Client: The target's very first residue, a methionine, lies in the binding site. The protein is a bacterial stress-response A/B barrel domain-containing protein.

Target: MITHVVMMKFKPEVCDNDIDELEALLDGLPDKIDEIQSYDFGRDLVGSDRSYNFALVSVFANRDTLKHYQEHPAHQVVVKKLGGMCEHIAVVDYRNAPYRQQDENEPDPLKRNDLFRRP

Starting minibinder, 64 residues: QSPAEREFARMAAELMAITKAILAGDPRARRELEEYIRKYGGSRFMVYFRRRVERAQRLLAAQQ

Consultant: Binder helices 1 and 3 face that methionine, neighbouring strands and an acidic patch formed by target D27, D31, D34 and D40. All structures and outcomes here are computed, not measured.

Client: The first trial is A4→D + R52→Q. Binder A4 grazes target P98, while R52 rests on P30 and hydrogen-bonds to Q37's backbone. Would you expect this to destabilise the complex?

Consultant: Yes, it is predicted to be destabilised. No reliable pose emerges, and neither substitution can be singled out.

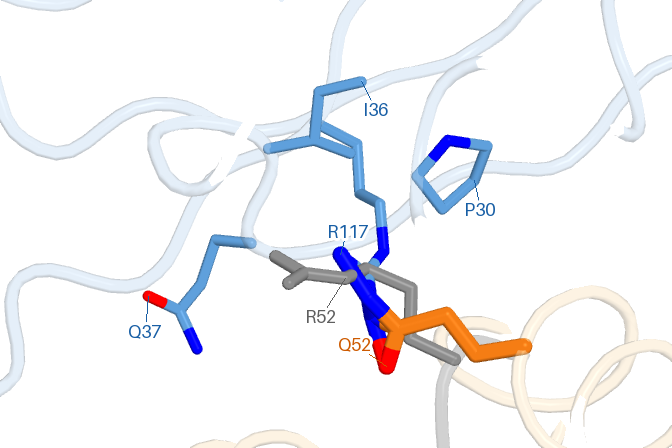
R52→Q near target P30, I36 and Q37, with the old side chain gray, the new one orange and target residues blue. Only one of the repeated predictions is pictured each time, with dashes for its possible hydrogen bonds; a bond that most other predictions lack is treated as absent in the text.

Client: Would A4→D + F45→N be expected to raise or lower binding relative to the running best? Binder F45, in helix 3, has no consistent partner.

Consultant: Lower it, by prediction, and the pose is uncertain. Both trials share A4→D, so a charge beside target P98 may be unwelcome, though it is never tried alone.

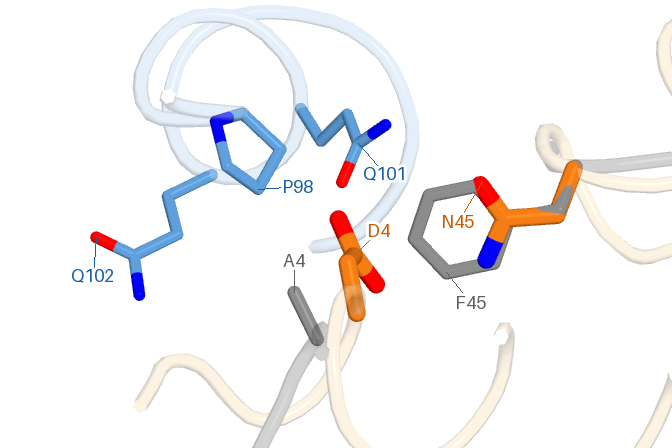
A4→D + F45→N, laid onto the earlier pose, near target P98, Q101 and Q102.

Client: Binder R55 touches target D27, hydrogen-bonds to its backbone and forms a salt bridge with D31. Is R55→Y harmful or helpful?

Consultant: Neither, the predictions suggest. Tyrosine keeps only the packing on D27, and binder R44 leaves target Q101. The arginine's polar contacts seem dispensable.

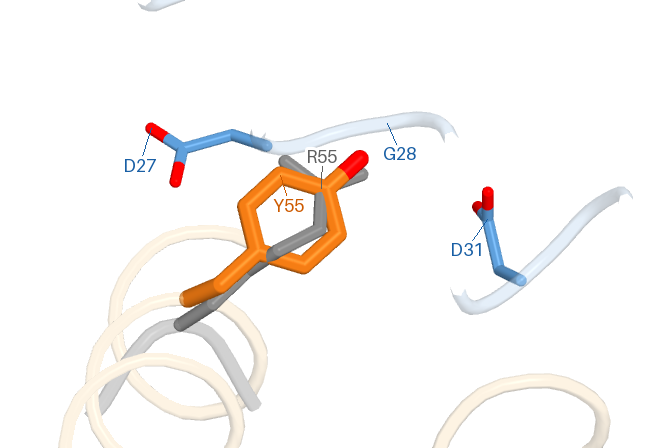
R55→Y near target D27, G28 and D31.

Client: Binder R58 pairs with target D27's charge. What is your best estimate for F45→V + R58→H?

Consultant: Binding weakens, by this estimate, with no dependable pose. Mostly uncharged histidine would replace that salt bridge poorly, but valine could also be responsible.

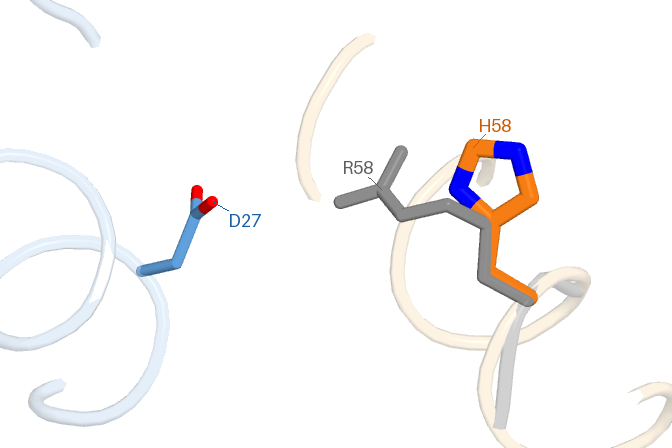
R58→H, laid onto the earlier pose, near target D27.

Client: I only have budget for improvements. Does M16→K qualify? Binder M16, in helix 1, lies against target D34.

Consultant: It doesn't; predicted binding is flat. Lysine adds a salt bridge to D34, while binder R44 loses Q101. Exposed charge pairs often gain little, since water already satisfies both partners.

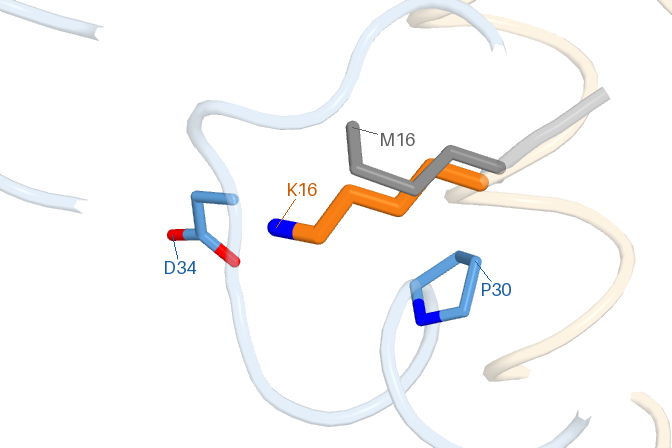
M16→K near target P30 and D34.

Client: Good or bad for predicted binding: A12→H + M16→K? Binder A12 sits against target Q37.

Consultant: Neither, as modelled. Histidine keeps Q37 and hydrogen-bonds to D34's backbone, while lysine only packs on D34. The pose shifts helix 1 towards target Y99, and binder E5 releases M1, so gains and losses may cancel.

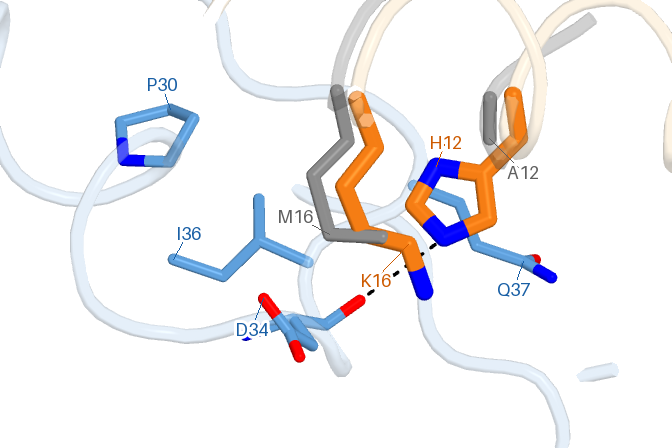
A12→H + M16→K near target P30, D34, I36 and Q37.

Client: Would you expect F49→Y + R55→M to destabilise the complex? Binder F49 brushes target Q37, and R55 engages D27 and D31.

Consultant: Yes, that is the prediction, and no clear pose forms. Since position 55 tolerates tyrosine, the added hydroxyl at 49 is a suspect, though methionine isn't cleared.

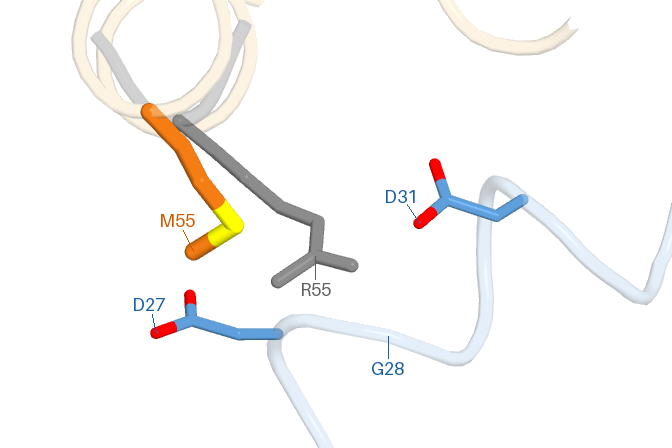
R55→M, laid onto the earlier pose, near target D27, G28 and D31.

Client: Would R55→H, replacing that same arginine, be expected to raise or lower binding?

Consultant: Neither; it is predicted to stay about level. Histidine packs on target D27 and hydrogen-bonds to D31, and binder R44 again loses Q101. Position 55 apparently needs no full positive charge.

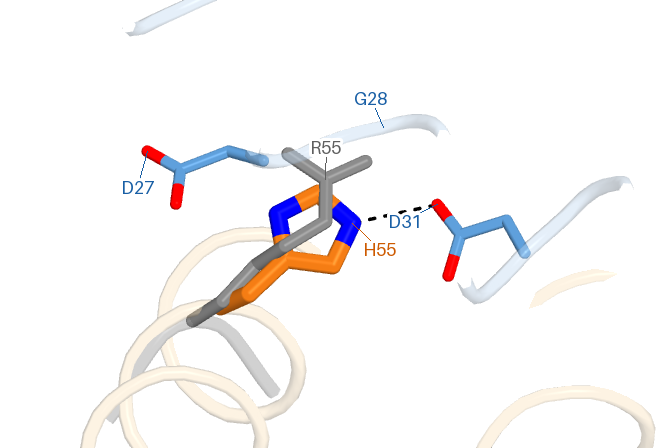
R55→H near target D27, G28 and D31.

Client: Is M16→K + R52→Q harmful or helpful? The old residues touch target D34, and P30 and Q37, respectively.

Consultant: Very helpful, by prediction, and it becomes the running best. K16 packs on D34 and hydrogen-bonds to target I36's backbone, Q52 bonds to Y39's backbone, and binder F49 settles on S38. M16→K alone is neutral, so glutamine seems important, perhaps by making room for lysine and avoiding repulsion. R52→Q is never tried alone.

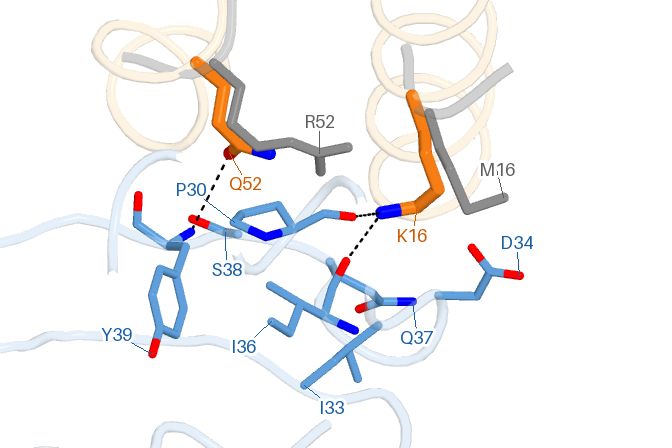
M16→K + R52→Q near target P30, D34, I36 and Y39.

Client: Binder F45 now rests on target P98 and Y99, and F49 on S38. Your estimate for F45→K + F49→Q?

Consultant: Predicted binding weakens sharply, leaving no trustworthy pose. Removing both rings probably costs packing, though their shares can't be separated.

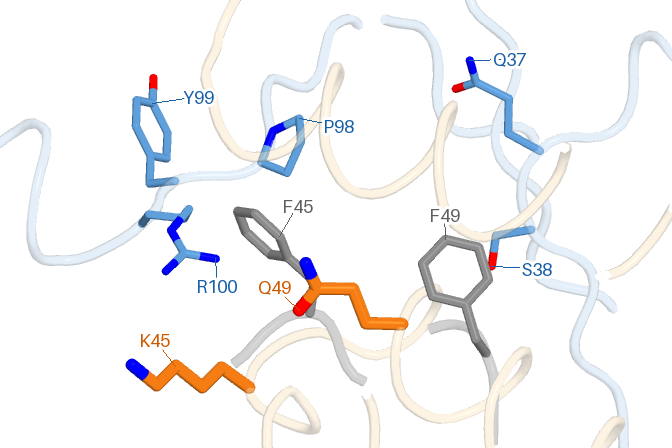
F45→K + F49→Q, laid onto the earlier pose, near target S38, P98 and Y99.

Client: Does A9→L + K16→M earn my budget? Binder A9 just reaches target Q37, and K16 holds D34 and I36.

Consultant: It doesn't; expected binding falls steeply and the pose is unresolved. Methionine cannot donate lysine's hydrogen bond, and leucine may crowd Q37. Either could explain it.

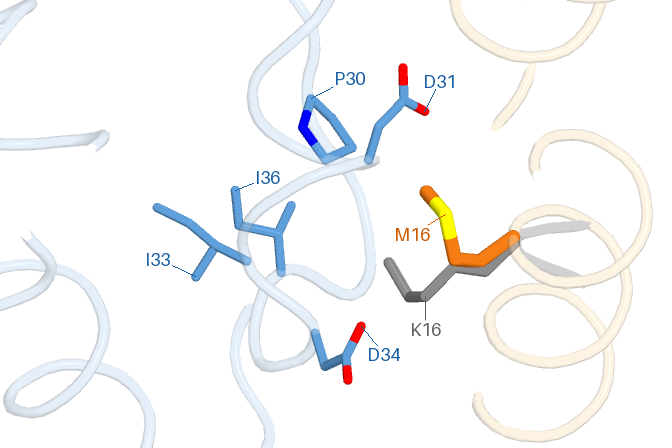
K16→M, laid onto the earlier pose, near target P30, D34 and I36.

Client: Good or bad: F8→H + R44→V? Binder F8 nestles among target M1, Q37, S38, V59 and P98, and R44 touches Y99 and R100.

Consultant: Very bad, as computed. Histidine hydrogen-bonds to Q37 and S38 but loses P98, valine keeps only Y99, and binder Y48's backbone bond to S38 disappears. This partly greasy pocket may prefer a nonpolar ring, although valine could contribute.

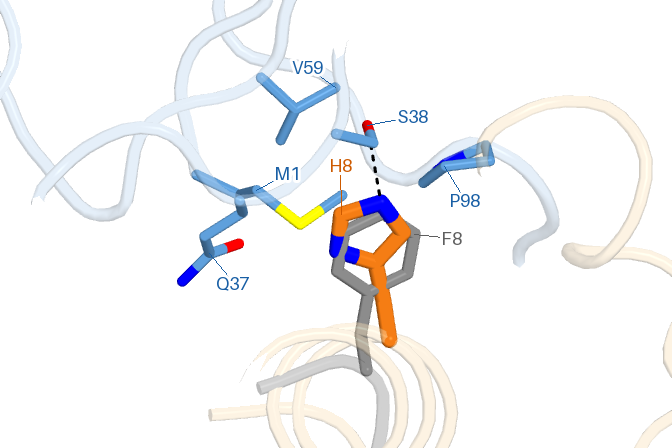
F8→H near target M1, Q37, S38, V59 and P98.

Client: Binder Y48 has that bond to S38 and leans on target V59. Would you expect Y48→R to destabilise the complex?

Consultant: Yes, as modelled. The bond survives, but V59 packing goes, and the shifted pose pulls binder F8 and F45 off P98. A new salt bridge from binder R50 to target D40 doesn't compensate, suggesting the ring helps seat the binder.

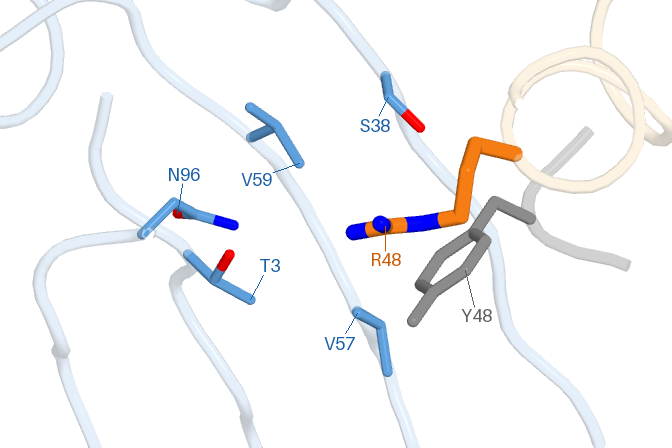
Y48→R near target S38, V57 and V59.

Client: Would E7→K + R51→W be expected to raise or lower binding? Binder E7 has no regular partner. R51 bridges target D27 and D40, packs on F41 and bonds to its backbone.

Consultant: Lower it, the predictions suggest. Lysine reaches target D103, and tryptophan covers D27, P30 and Y39 through F41, but without arginine's polar bonds. Binder R55 gains a bridge to D27, while F8 loses P98 and F49 loses S38. Bulk seems a poor replacement for charge between two aspartates, though E7→K may share responsibility.

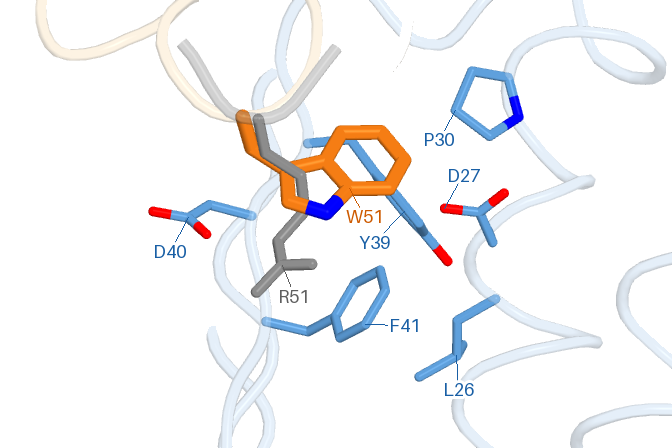
R51→W near target D27, P30, Y39, D40 and F41.

Client: Binder K20, in helix 1, forms a salt bridge with target D34. Is K20→R harmful or helpful?

Consultant: Helpful, the predictions say, and it joins the running best. Arginine keeps the bridge and adds a hydrogen bond to target D31's backbone, probably because its broad tip can serve both.

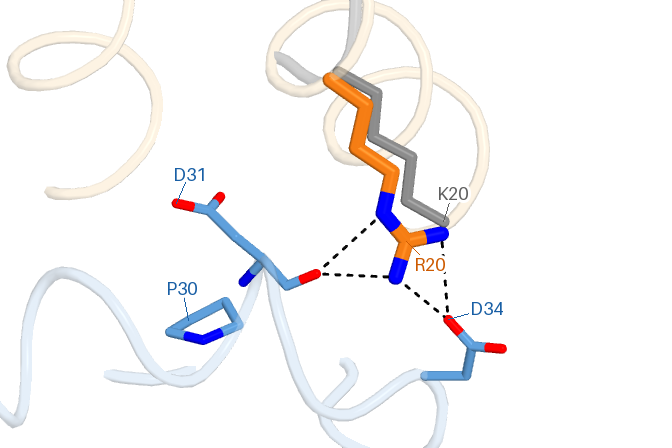
K20→R near target P30, D31 and D34.

Client: Your estimate for K39→R + F45→N? Binder K39, in helix 2, makes no lasting contact, and F45 touches target P98.

Consultant: Binding strengthens, by this estimate, so both carry forward. R39 stays unengaged, while N45 packs on P98 and Y99 and hydrogen-bonds to Y99's backbone. Binder Y48 gains packing on S38 and Y99, and K16 on P30, though E5 and F8 lose some. Asparagine is the likelier contributor, but it isn't isolated, and its earlier pairing with A4→D suggests context matters.

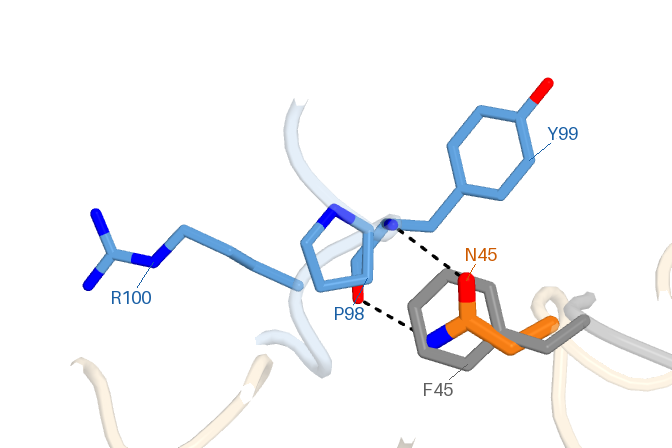
F45→N near target P98, Y99 and R100.

Client: Does R20→Q qualify for my budget? That binder arginine holds target D31 and D34.

Consultant: It doesn't; predicted binding drops heavily. Glutamine only skims D31, while binder K16 loses P30 and N45 loses P98. With lysine workable and arginine better, this position appears to need positive charge and reach.

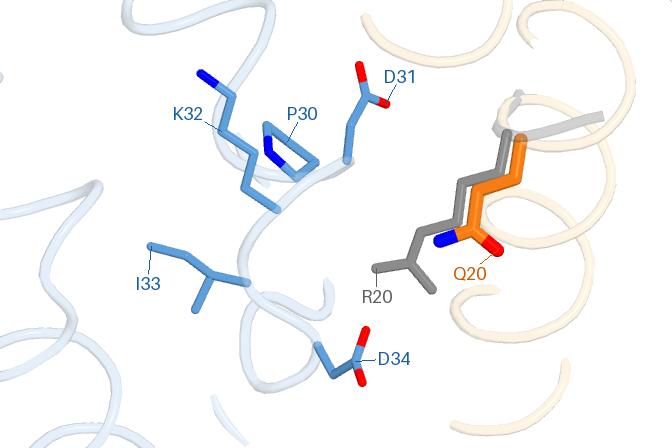
R20→Q near target D31, K32 and D34.

Client: Which design is best overall, and what does this target want?

Consultant: The best carries M16→K + K20→R + K39→R + F45→N + R52→Q. It is predicted to bind far better than the start, with a confidently modelled interface.

Final sequence: QSPAEREFARMAAELKAITRAILAGDPRARRELEEYIRRYGGSRNMVYFRRQVERAQRLLAAQQ

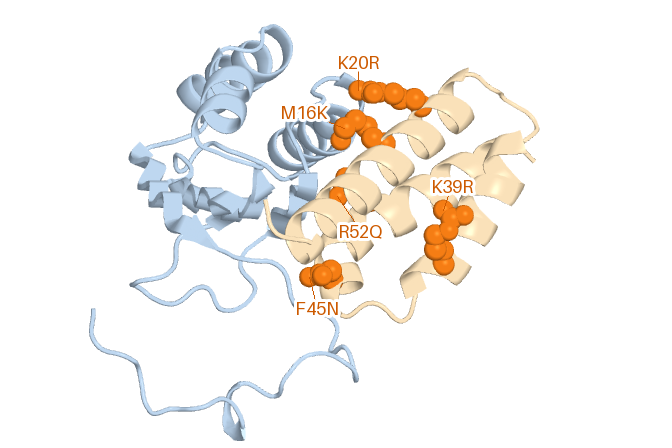
The final complex, target pale blue and binder pale orange, with side chains that differ from the start as orange spheres.

Consultant: The predictions favor positive side chains along the acidic patch: binder R20 at target D31 and D34, probably R51 between D27 and D40, and K16 at D34 and I36 when paired with Q52. They favor aromatic packing around target V59, from binder Y48 and probably F8. At binder position 45, asparagine seems to suit target Y99's backbone, while 55 tolerates tyrosine or histidine.

They argue against neutralising position 20 or putting arginine at 48. Less certainly, since these come in pairs, avoid aspartate at 4, bulk at 9, histidine at 8, tryptophan at 51 and replacing F49 or R58.